The target was the DNA translocase FtsK from Aquabacterium.

Target sequence: MTHQDPQCPPVKAPATAHTGALLQRATIVVLAHRKASISLIQRHLRIGYSTALRLMDAMAHDNIVSRDIKDDGFRTILLSDSDQCDMVLKLQAERNDDSRDPSSSS

Starting nanobody binder, numbered sequentially along the chain: EVQLQESGGGLVQAGGSLRLSCAASGSTAVFVAKGWYRQAPGKQREVVAVIRFSGNKDYVDSVKGRFTISRDNAKNTVYLQMNSLKPEDTAVYYCNVKRLSLGGAEEWGKGTLVTVSS

Here is the predicted structure of the unmutated complex.
């Protein structure tokens, strides 16, 4: 059994400006803070509202967050606490390996 | 660079079972979803089953209770257990994975034929 705190370590890495990398970075921000907030994404990534909204919608499309907005104005994170930590760790590892964001999808 | 290899297709009589496998190789990307699609002759490709990163599973109504999607993360493999097969299930079955990216980049296998005889 490893150590693991159910709260992920703070990950506040505003590193790149590439749009493809933004979804991964936004996902890390949401999961590490356990808060699906557009304003949180905007502050951490230093991006505008429409870009942050597109990123949040993409996370909803991938079932990371709910499509529905709660009474507090936020979406529900659909991953368990352990899955949130697991995804953050894997996304951080993927970023470290990838010297270039795959902006040319196919 | 993801390579997807399906196996387990074949000819089976109605009421029979098959287990499809799809092994992924050559990638460190995070996949938010893995799944099985099928295409019968003259029809559009349709989703059959999806397993998400969290383990959440979804099925098309026509296969619920008969098909089970599962995965083995250590082997980087996704499975489709198909029970109580019907002639309507005859199709080429494709493995699919979806990356966490804008545009929802997907990778497809080459497909495996399943034929269910009456």
């Amino acid at each position: 059994m490893t150590h693991q705190d159910p709260q992920c370590p703070p990950v506040k890495a505003p590193a790149t400006a590439h749009t493809g990398a933004l979804l991964q970075r936004a996902t890390i921000v949401v999961l590490a803070h356990r808060k699906a907030s557009i304003s949180l994404i905007q502050r951490h990534l230093r991006i505008g509202y429409s870009t942050a909204l597109r990123l949040m919608d993409a996370m909803a499309h991938d079932n990371i967050v709910s499509r529905d907005i709660k009474d507090d104005g936020f979406r529900t994170i659909l991953l368990s606490d352990s899955d949130q930590c697991d995804m953050v760790l894997k996304l951080q590892a993927e970023r470290n390996d990838d010297s270039r964001d795959p902006s040319s999808s196919s | 660079e993801v390579q997807l290899q399906e196996s387990g297709g074949g000819l089976v009589q109605a009421g029979g079972s098959l287990r499809l496998s799809c092994a992924a190789s050559g990638s460190t990307a995070v996949f938010v979803a893995k799944g099985w699609y099928r295409q019968a002759p003259g029809k559009q490709r349709e989703v059959v089953a999806v397993i998400r990163f969290s383990g959440n599973k979804d099925y098309v109504d026509s296969v619920k209770g008969r098909f089970t999607i599962s995965r083995d993360n250590a082997k980087n493999t996704v499975y489709l257990q198909m029970n109580s097969l019907k002639p309507e299930d005859t199709a080429v079955y494709y493995c699919n994975v979806k990356r966490l990216s804008l545009g929802g980049a997907e990778e497809w296998g080459k497909g495996t034929l399943v034929t269910v005889s009456s």

All structures and effects on binding were computed rather than measured.

The binder bearing R99K and L102I, both in CDR3, was predicted to hold the target about as well as the starting design, which remained the incumbent. Neither arginine nor lysine at position 99 made a stable contact. Binder Leu102 had rested against the target's helical residues Thr19, Leu23 and Leu55. Isoleucine kept both leucine contacts, suggesting that a similarly sized hydrophobic side chain sufficed.

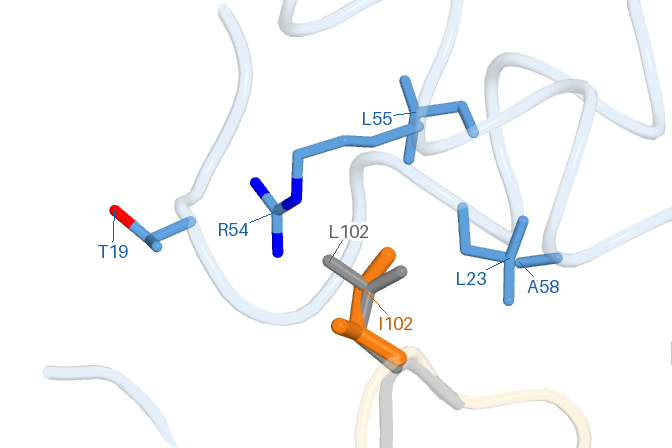
L102I beside target Thr19, Leu23 and Leu55, with the old side chain gray, the new one orange and target residues blue. Throughout, dashed lines are the polar contacts of just the one model drawn; the text follows the consensus of the predictions, so the two can differ.

Predicted affinity for the variant with A29F and V32K, in CDR1, fell sharply. Binder Ala29 had only grazed target Glu94, while Val32 lay against target Asp62. The variant could not be placed reliably. Lysine near an aspartate might seem attractive, but either enlarged side chain may have been hard to accommodate.

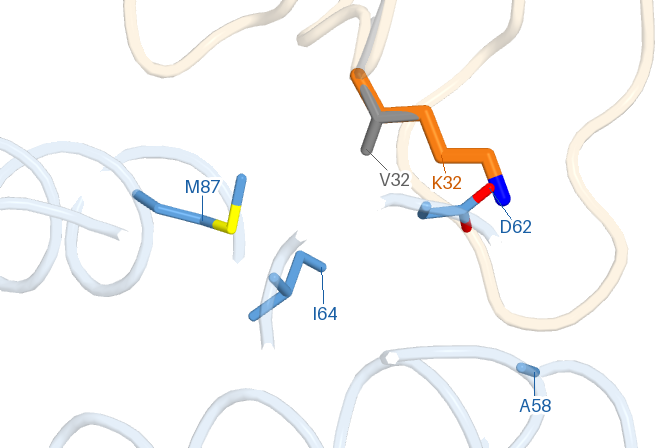
V32K overlaid on the earlier design's pose, near target Asp62, Ile64 and Met87.

The pair F53Y and A105E was modelled as affinity-enhancing, and this variant became the incumbent. In CDR2, Phe53 had contacted target Asp83, Asp86, Met87 and Lys90. Tyrosine lay against target Leu79, Asp83 and Met87 and hydrogen-bonded to Asp86, while binder Ser54 gained a hydrogen bond to target Asn63. A ring bearing a hydroxyl plausibly suited this partly oily, partly acidic surface. Binder Glu105 in CDR3 found no lasting partner, though its contribution was not isolated.

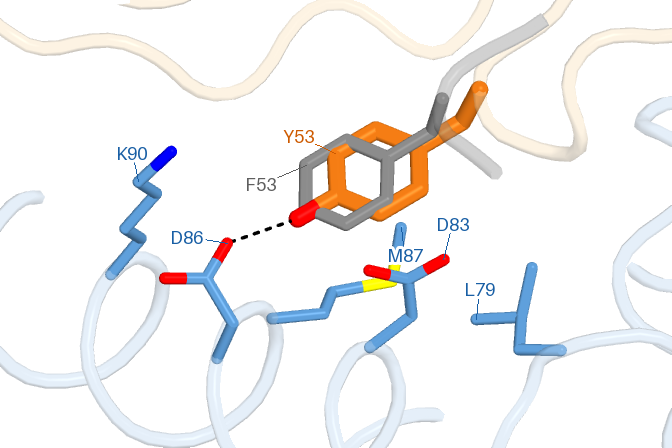
F53Y among target Leu79, Asp83, Asp86, Met87 and Lys90.

Within the binder, V32L and R52K greatly decreased computed affinity. Leu32 still met target Asp62, but Lys52 in CDR2 only brushed target Asn63, against which arginine had packed. Hydrogen bonds from binder Ser54 to target Asn63 and from binder Lys98 to target His61 disappeared. Either change may have disturbed the fit where the target's helix gives way to a loop.

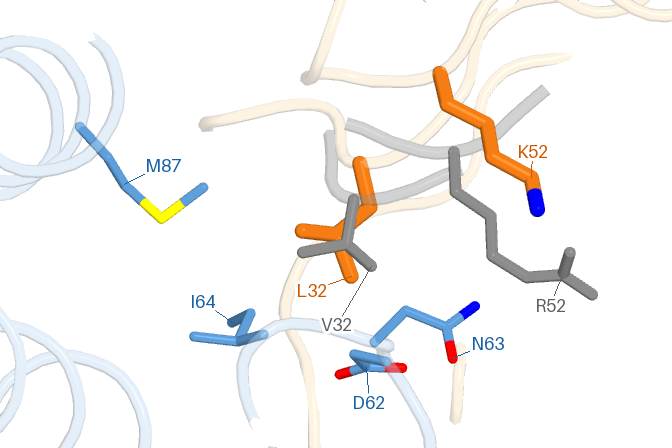
V32L and R52K with target Asp62, Asn63, Ile64 and Met87.

Per the model, binding after the CDR3 changes K98Y and R99K moved steeply downward. In the incumbent, Lys98 hydrogen-bonded to target His61 and formed a salt bridge with Asp62, and binder Arg99 now paired with target Glu94. Neither replacement kept a steady contact, so lost charge pairing was the likely cost.

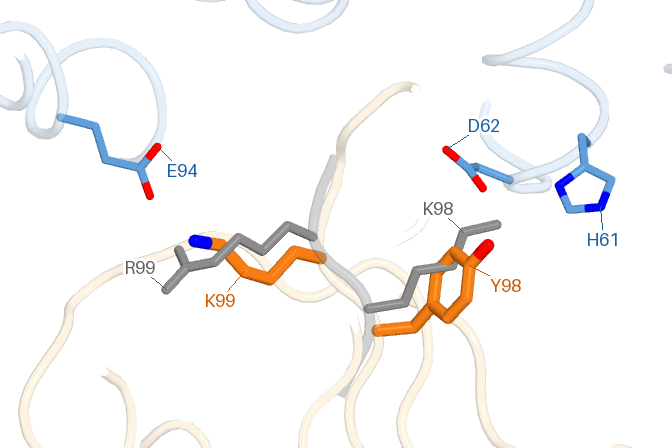
K98Y and R99K with target His61, Asp62 and Glu94.

The variant carrying S54Y and L100I was a much weaker predicted binder than the incumbent, and had no dependable bound position. Binder Ser54 had bonded to target Asn63, while Leu100 in CDR3 nestled among target Leu23, Gln24, Thr27 and Leu91, with a backbone hydrogen bond to Gln24. The bulky ring may have crowded the first site, or isoleucine's different branching may have fitted the second poorly.

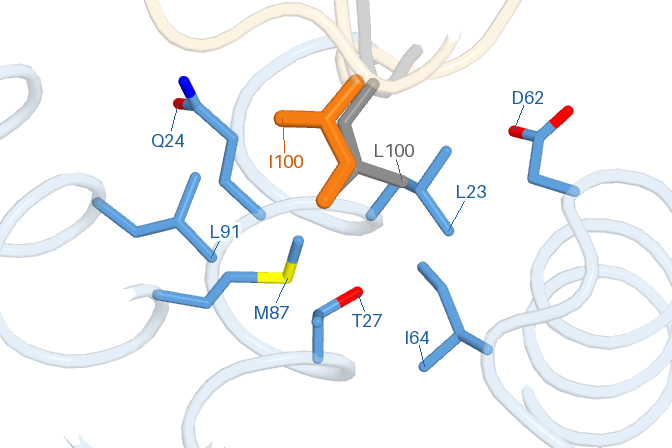
L100I amid target Leu23, Gln24, Thr27 and Leu91.

With V32I and E105A, the binder was expected to stick less well than the incumbent. Ile32 still touched target Asp62, and binder position 105 had no stable contact either way, but Lys98 lost its hydrogen bond to target His61. Isoleucine's extra carbon may have nudged the interface, although removing the glutamate's charge could also have mattered.

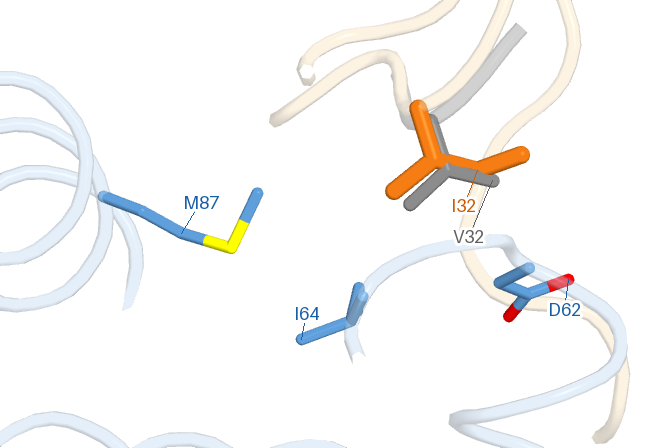
V32I beside target Asp62, Ile64 and Met87.

Predicted affinity for the A29R and R52Q variant rose, making it the new incumbent. Arg29 reached far enough to lie against target Glu94, and Gln52 preserved the contact with target Asn63. The binder's framework also joined in: Arg71 formed a salt bridge with target Asp83, and Asn73 made a hydrogen bond to that aspartate and a backbone hydrogen bond with target Lys90. These gains may explain the improvement, which could not be assigned to either change alone. The bond from binder Lys98 to target His61 was lost here too, so it was apparently dispensable.

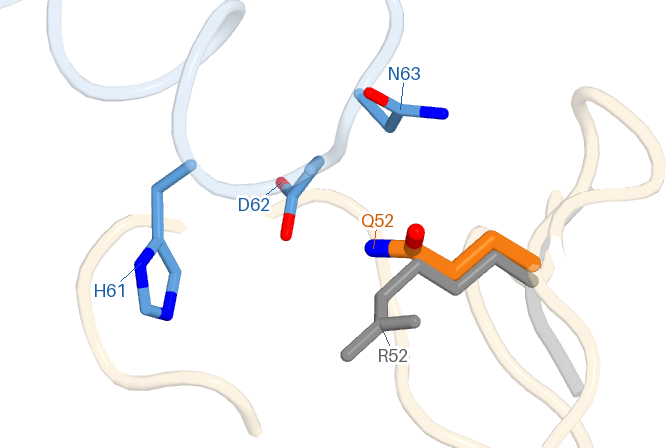
R52Q beside target His61, Asp62 and Asn63.

Together, V32S and L102N were computed to be affinity-reducing. Ser32 stayed against target Asp62, but Asn102 gave up leucine's contacts with target Thr19, Leu23 and Leu55, and binder Leu100 parted from target Gln24. A polar amide was probably a poor match for that largely hydrophobic patch.

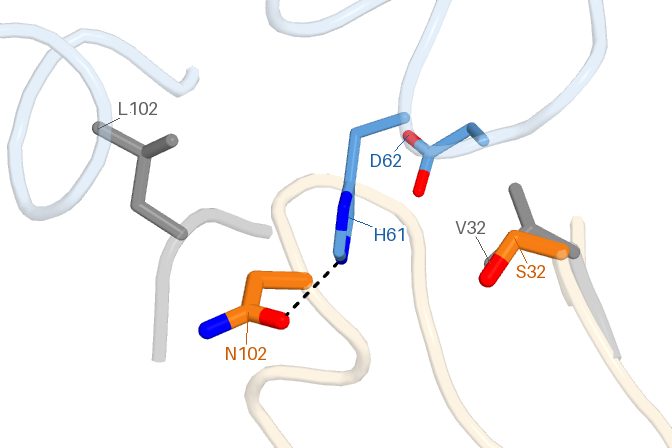
L102N and V32S with target His61 and Asp62, the old binder overlaid on the new pose.

Introducing V30P and L102W cut the binder's predicted affinity severely. Val30 in CDR1 had sat against target Met87, Lys90 and Leu91, with a backbone hydrogen bond to Glu94. Proline, which has no backbone amide hydrogen, lost that bond and the Met87 contact. Trp102 touched target Thr19, Arg54 and Leu55 and bonded to the Thr19 backbone, but left Leu23. New contacts elsewhere, including a salt bridge from binder Arg29 to target Glu94, apparently could not compensate, especially as binder Ser54 released target Asn63 and the framework released target Asp83.

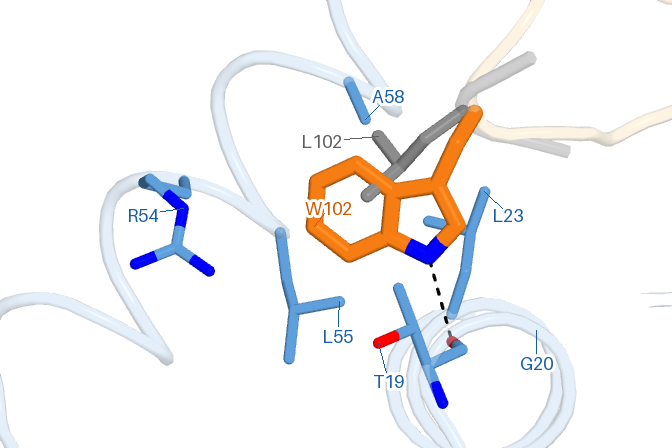
L102W among target Thr19, Leu23, Arg54 and Leu55.

After K98E and L102Y, modelled binding dropped far below the incumbent's, and no trustworthy arrangement of the complex emerged. Binder Lys98 had paired with target Asp62, so glutamate probably turned attraction into repulsion. Tyrosine may also have been too large or polar for the patch that binder Leu102 had covered.

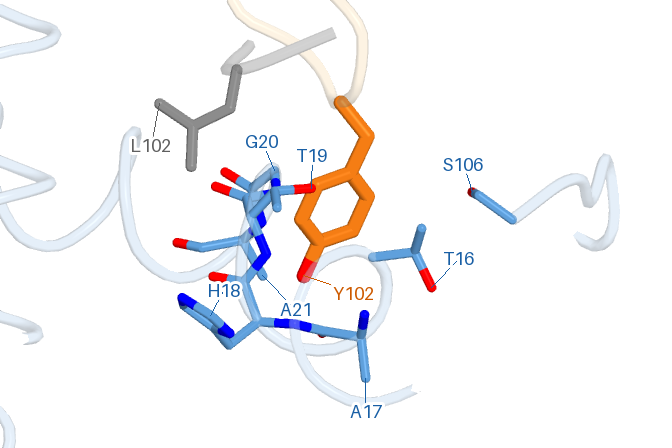
L102Y overlaid on the earlier design's pose, near target His18, Thr19 and Gly20.

The V30T and L100A variant was predicted to be a far weaker binder, and its placement was uncertain. Alanine was presumably too short to fill the space between target Leu23, Gln24, Thr27 and Leu91. Threonine kept the shape of binder Val30 but put a hydroxyl into a side chain that had faced target Met87 and Leu91.

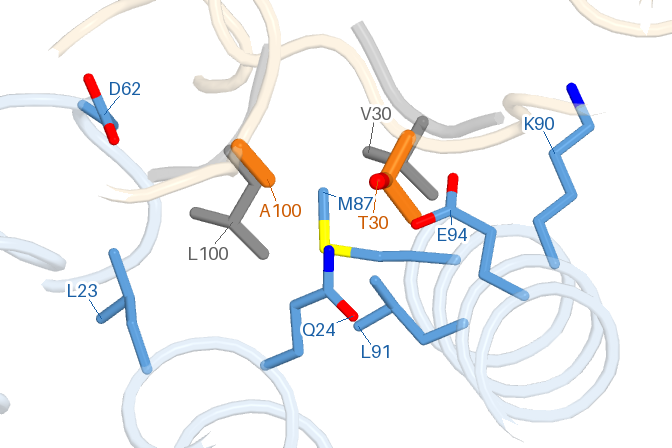
L100A and V30T overlaid on the earlier design's pose, with target Leu23, Gln24, Met87 and Leu91.

The binder bearing V30T and V32I was expected to grip the target much less well than the incumbent. Thr30 kept the Leu91 contact and Glu94 backbone bond with the target and added another hydrogen bond to Glu94, but lost Met87 and Lys90. Ile32 remained against target Asp62. Although binder Arg29, Gln52 and Leu100 gained interactions, the Ser54 bond to target Asn63 and the framework links to target Asp83 broke. Extra polar contacts seemed a poor exchange for the original fit.

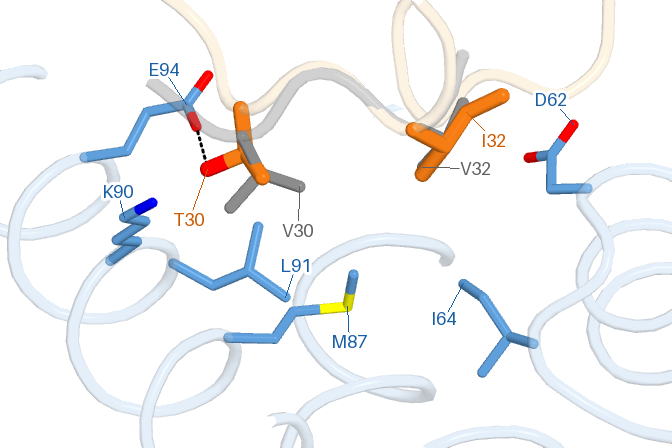
V30T and V32I with target Asp62, Met87, Lys90, Leu91 and Glu94.

Predicted affinity with V30Y and Q52K went down steeply. Tyr30 retained valine's contacts with target Met87, Lys90 and Leu91, but not the backbone bond to Glu94. Lys52 lay against target Asn63 and bonded to the backbone of His61. Binder Ser54 again lost target Asn63, and the framework lost target Asp83, suggesting that one or both longer side chains kept the binder from seating fully.

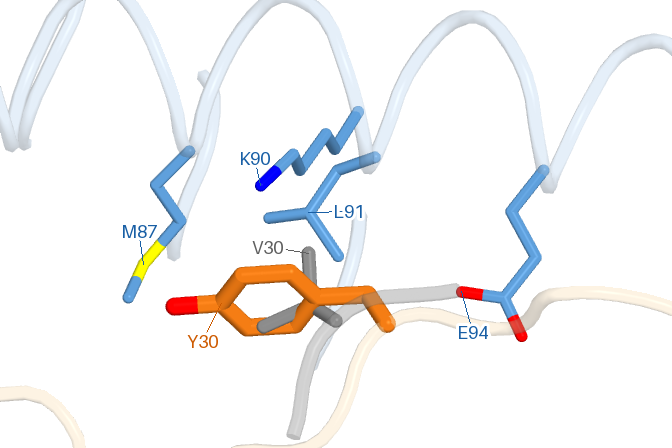
V30Y beside target Met87, Lys90, Leu91 and Glu94.

The combination of S54D and L100R was modelled as strongly affinity-reducing, with no convincing bound structure. Both changes introduced charge. Arginine would probably be costly to bury between target Leu23 and Leu91, where leucine had sat, and aspartate may have been unable to reproduce serine's hydrogen bond to target Asn63.

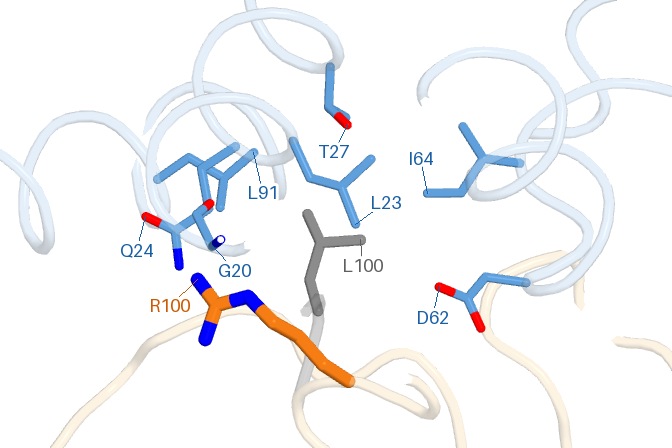
L100R overlaid on the earlier design's pose, among target Leu23, Gln24, Thr27 and Leu91.

Within CDR3, S101D and L102N greatly lowered the binder's computed affinity. Ser101 had skimmed target Leu23, and aspartate merely skimmed Gln24 instead, while Asn102 again failed to engage the hydrophobic patch. The binder shifted, separating its Arg29 from target Glu94 and its Ser54 from target Asn63. Losing the leucine anchor, perhaps aggravated by the new charge, was a plausible cause.

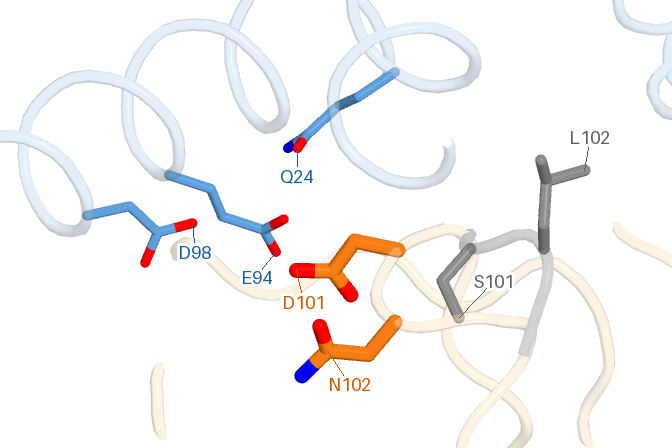
L102N and S101D with target Gln24, Glu94 and Asp98, the old binder overlaid on the new pose.

Per the model, binding after V32L and Y53L moved far downward, and the binder's position became unclear. Its Tyr53 had rested on target Leu79, Asp83 and Met87, hydrogen-bonding to Asp86 and the Met87 backbone. Leucine offered neither ring nor hydroxyl, although the larger residue beside target Asp62, binder Leu32, may have shared the blame.

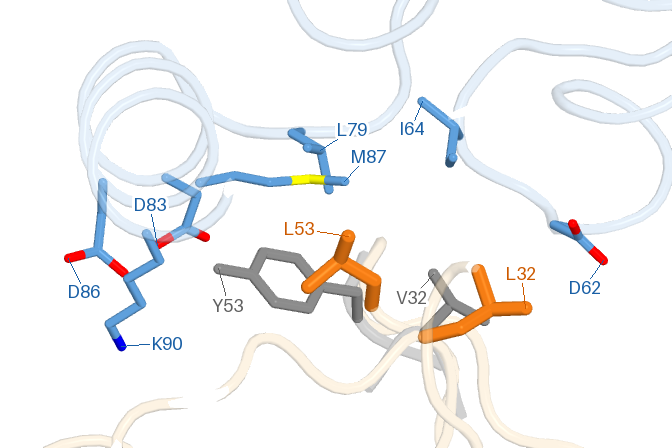
Y53L and V32L with target Asp62, Leu79, Asp83, Asp86 and Met87.

The V30G and L102D variant was a far poorer predicted binder than the incumbent and could not be positioned with confidence. Glycine removed the side chain that had met target Met87, Lys90 and Leu91, and aspartate put a charge where leucine had met target Leu23 and Leu55. Both probably sacrificed hydrophobic packing.

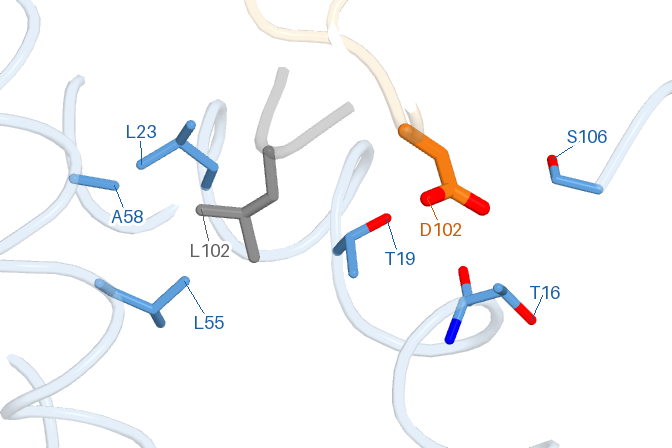
L102D overlaid on the earlier design's pose, near target Thr19, Leu23 and Leu55.

The best design overall carried A29R, R52Q, F53Y and A105E. It was predicted to bind far better than the starting design, with moderate confidence in its modelled interface.

Final sequence: EVQLQESGGGLVQAGGSLRLSCAASGSTRVFVAKGWYRQAPGKQREVVAVIQYSGNKDYVDSVKGRFTISRDNAKNTVYLQMNSLKPEDTAVYYCNVKRLSLGGEEEWGKGTLVTVSS

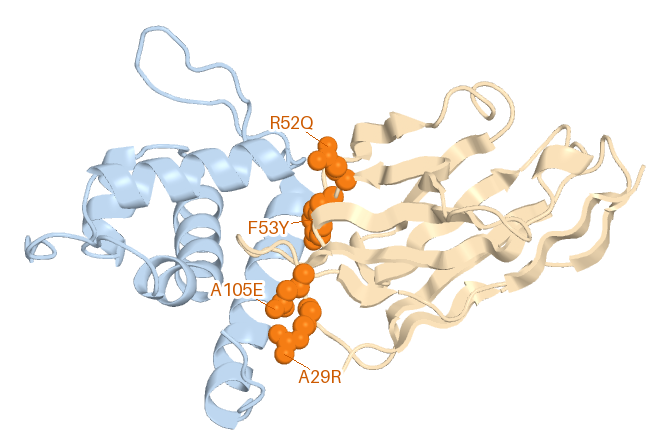
The final complex, with the target pale blue, the binder pale orange and the side chains that differ from the start as orange spheres.

For this target, the predictions favor compact hydrophobic anchors against the helices: binder Val30 on target Met87, Lys90 and Leu91, with its backbone free to bond to Glu94; binder Leu100 between target Leu23 and Leu91; and leucine, or apparently isoleucine, at binder position 102 on target Leu23 and Leu55. Around these they favor partners for the target's acidic residues, namely binder Tyr53 for Asp86, Lys98 for Asp62, Arg29 for Glu94, and framework Arg71 and Asn73 for Asp83. Near target Asn63 they favor the binder's neutral, polar Gln52 and Ser54, and at binder position 32 they favor keeping valine.

Because changes came in pairs, these single-position preferences are inferences. With that caution, the predictions argue against polar, charged or aromatic replacements for the hydrophobic anchors, against shrinking those anchors, against removing the positive charge at binder position 98, and against gaining a local contact at the expense of the bonds to target Asn63 and Asp83.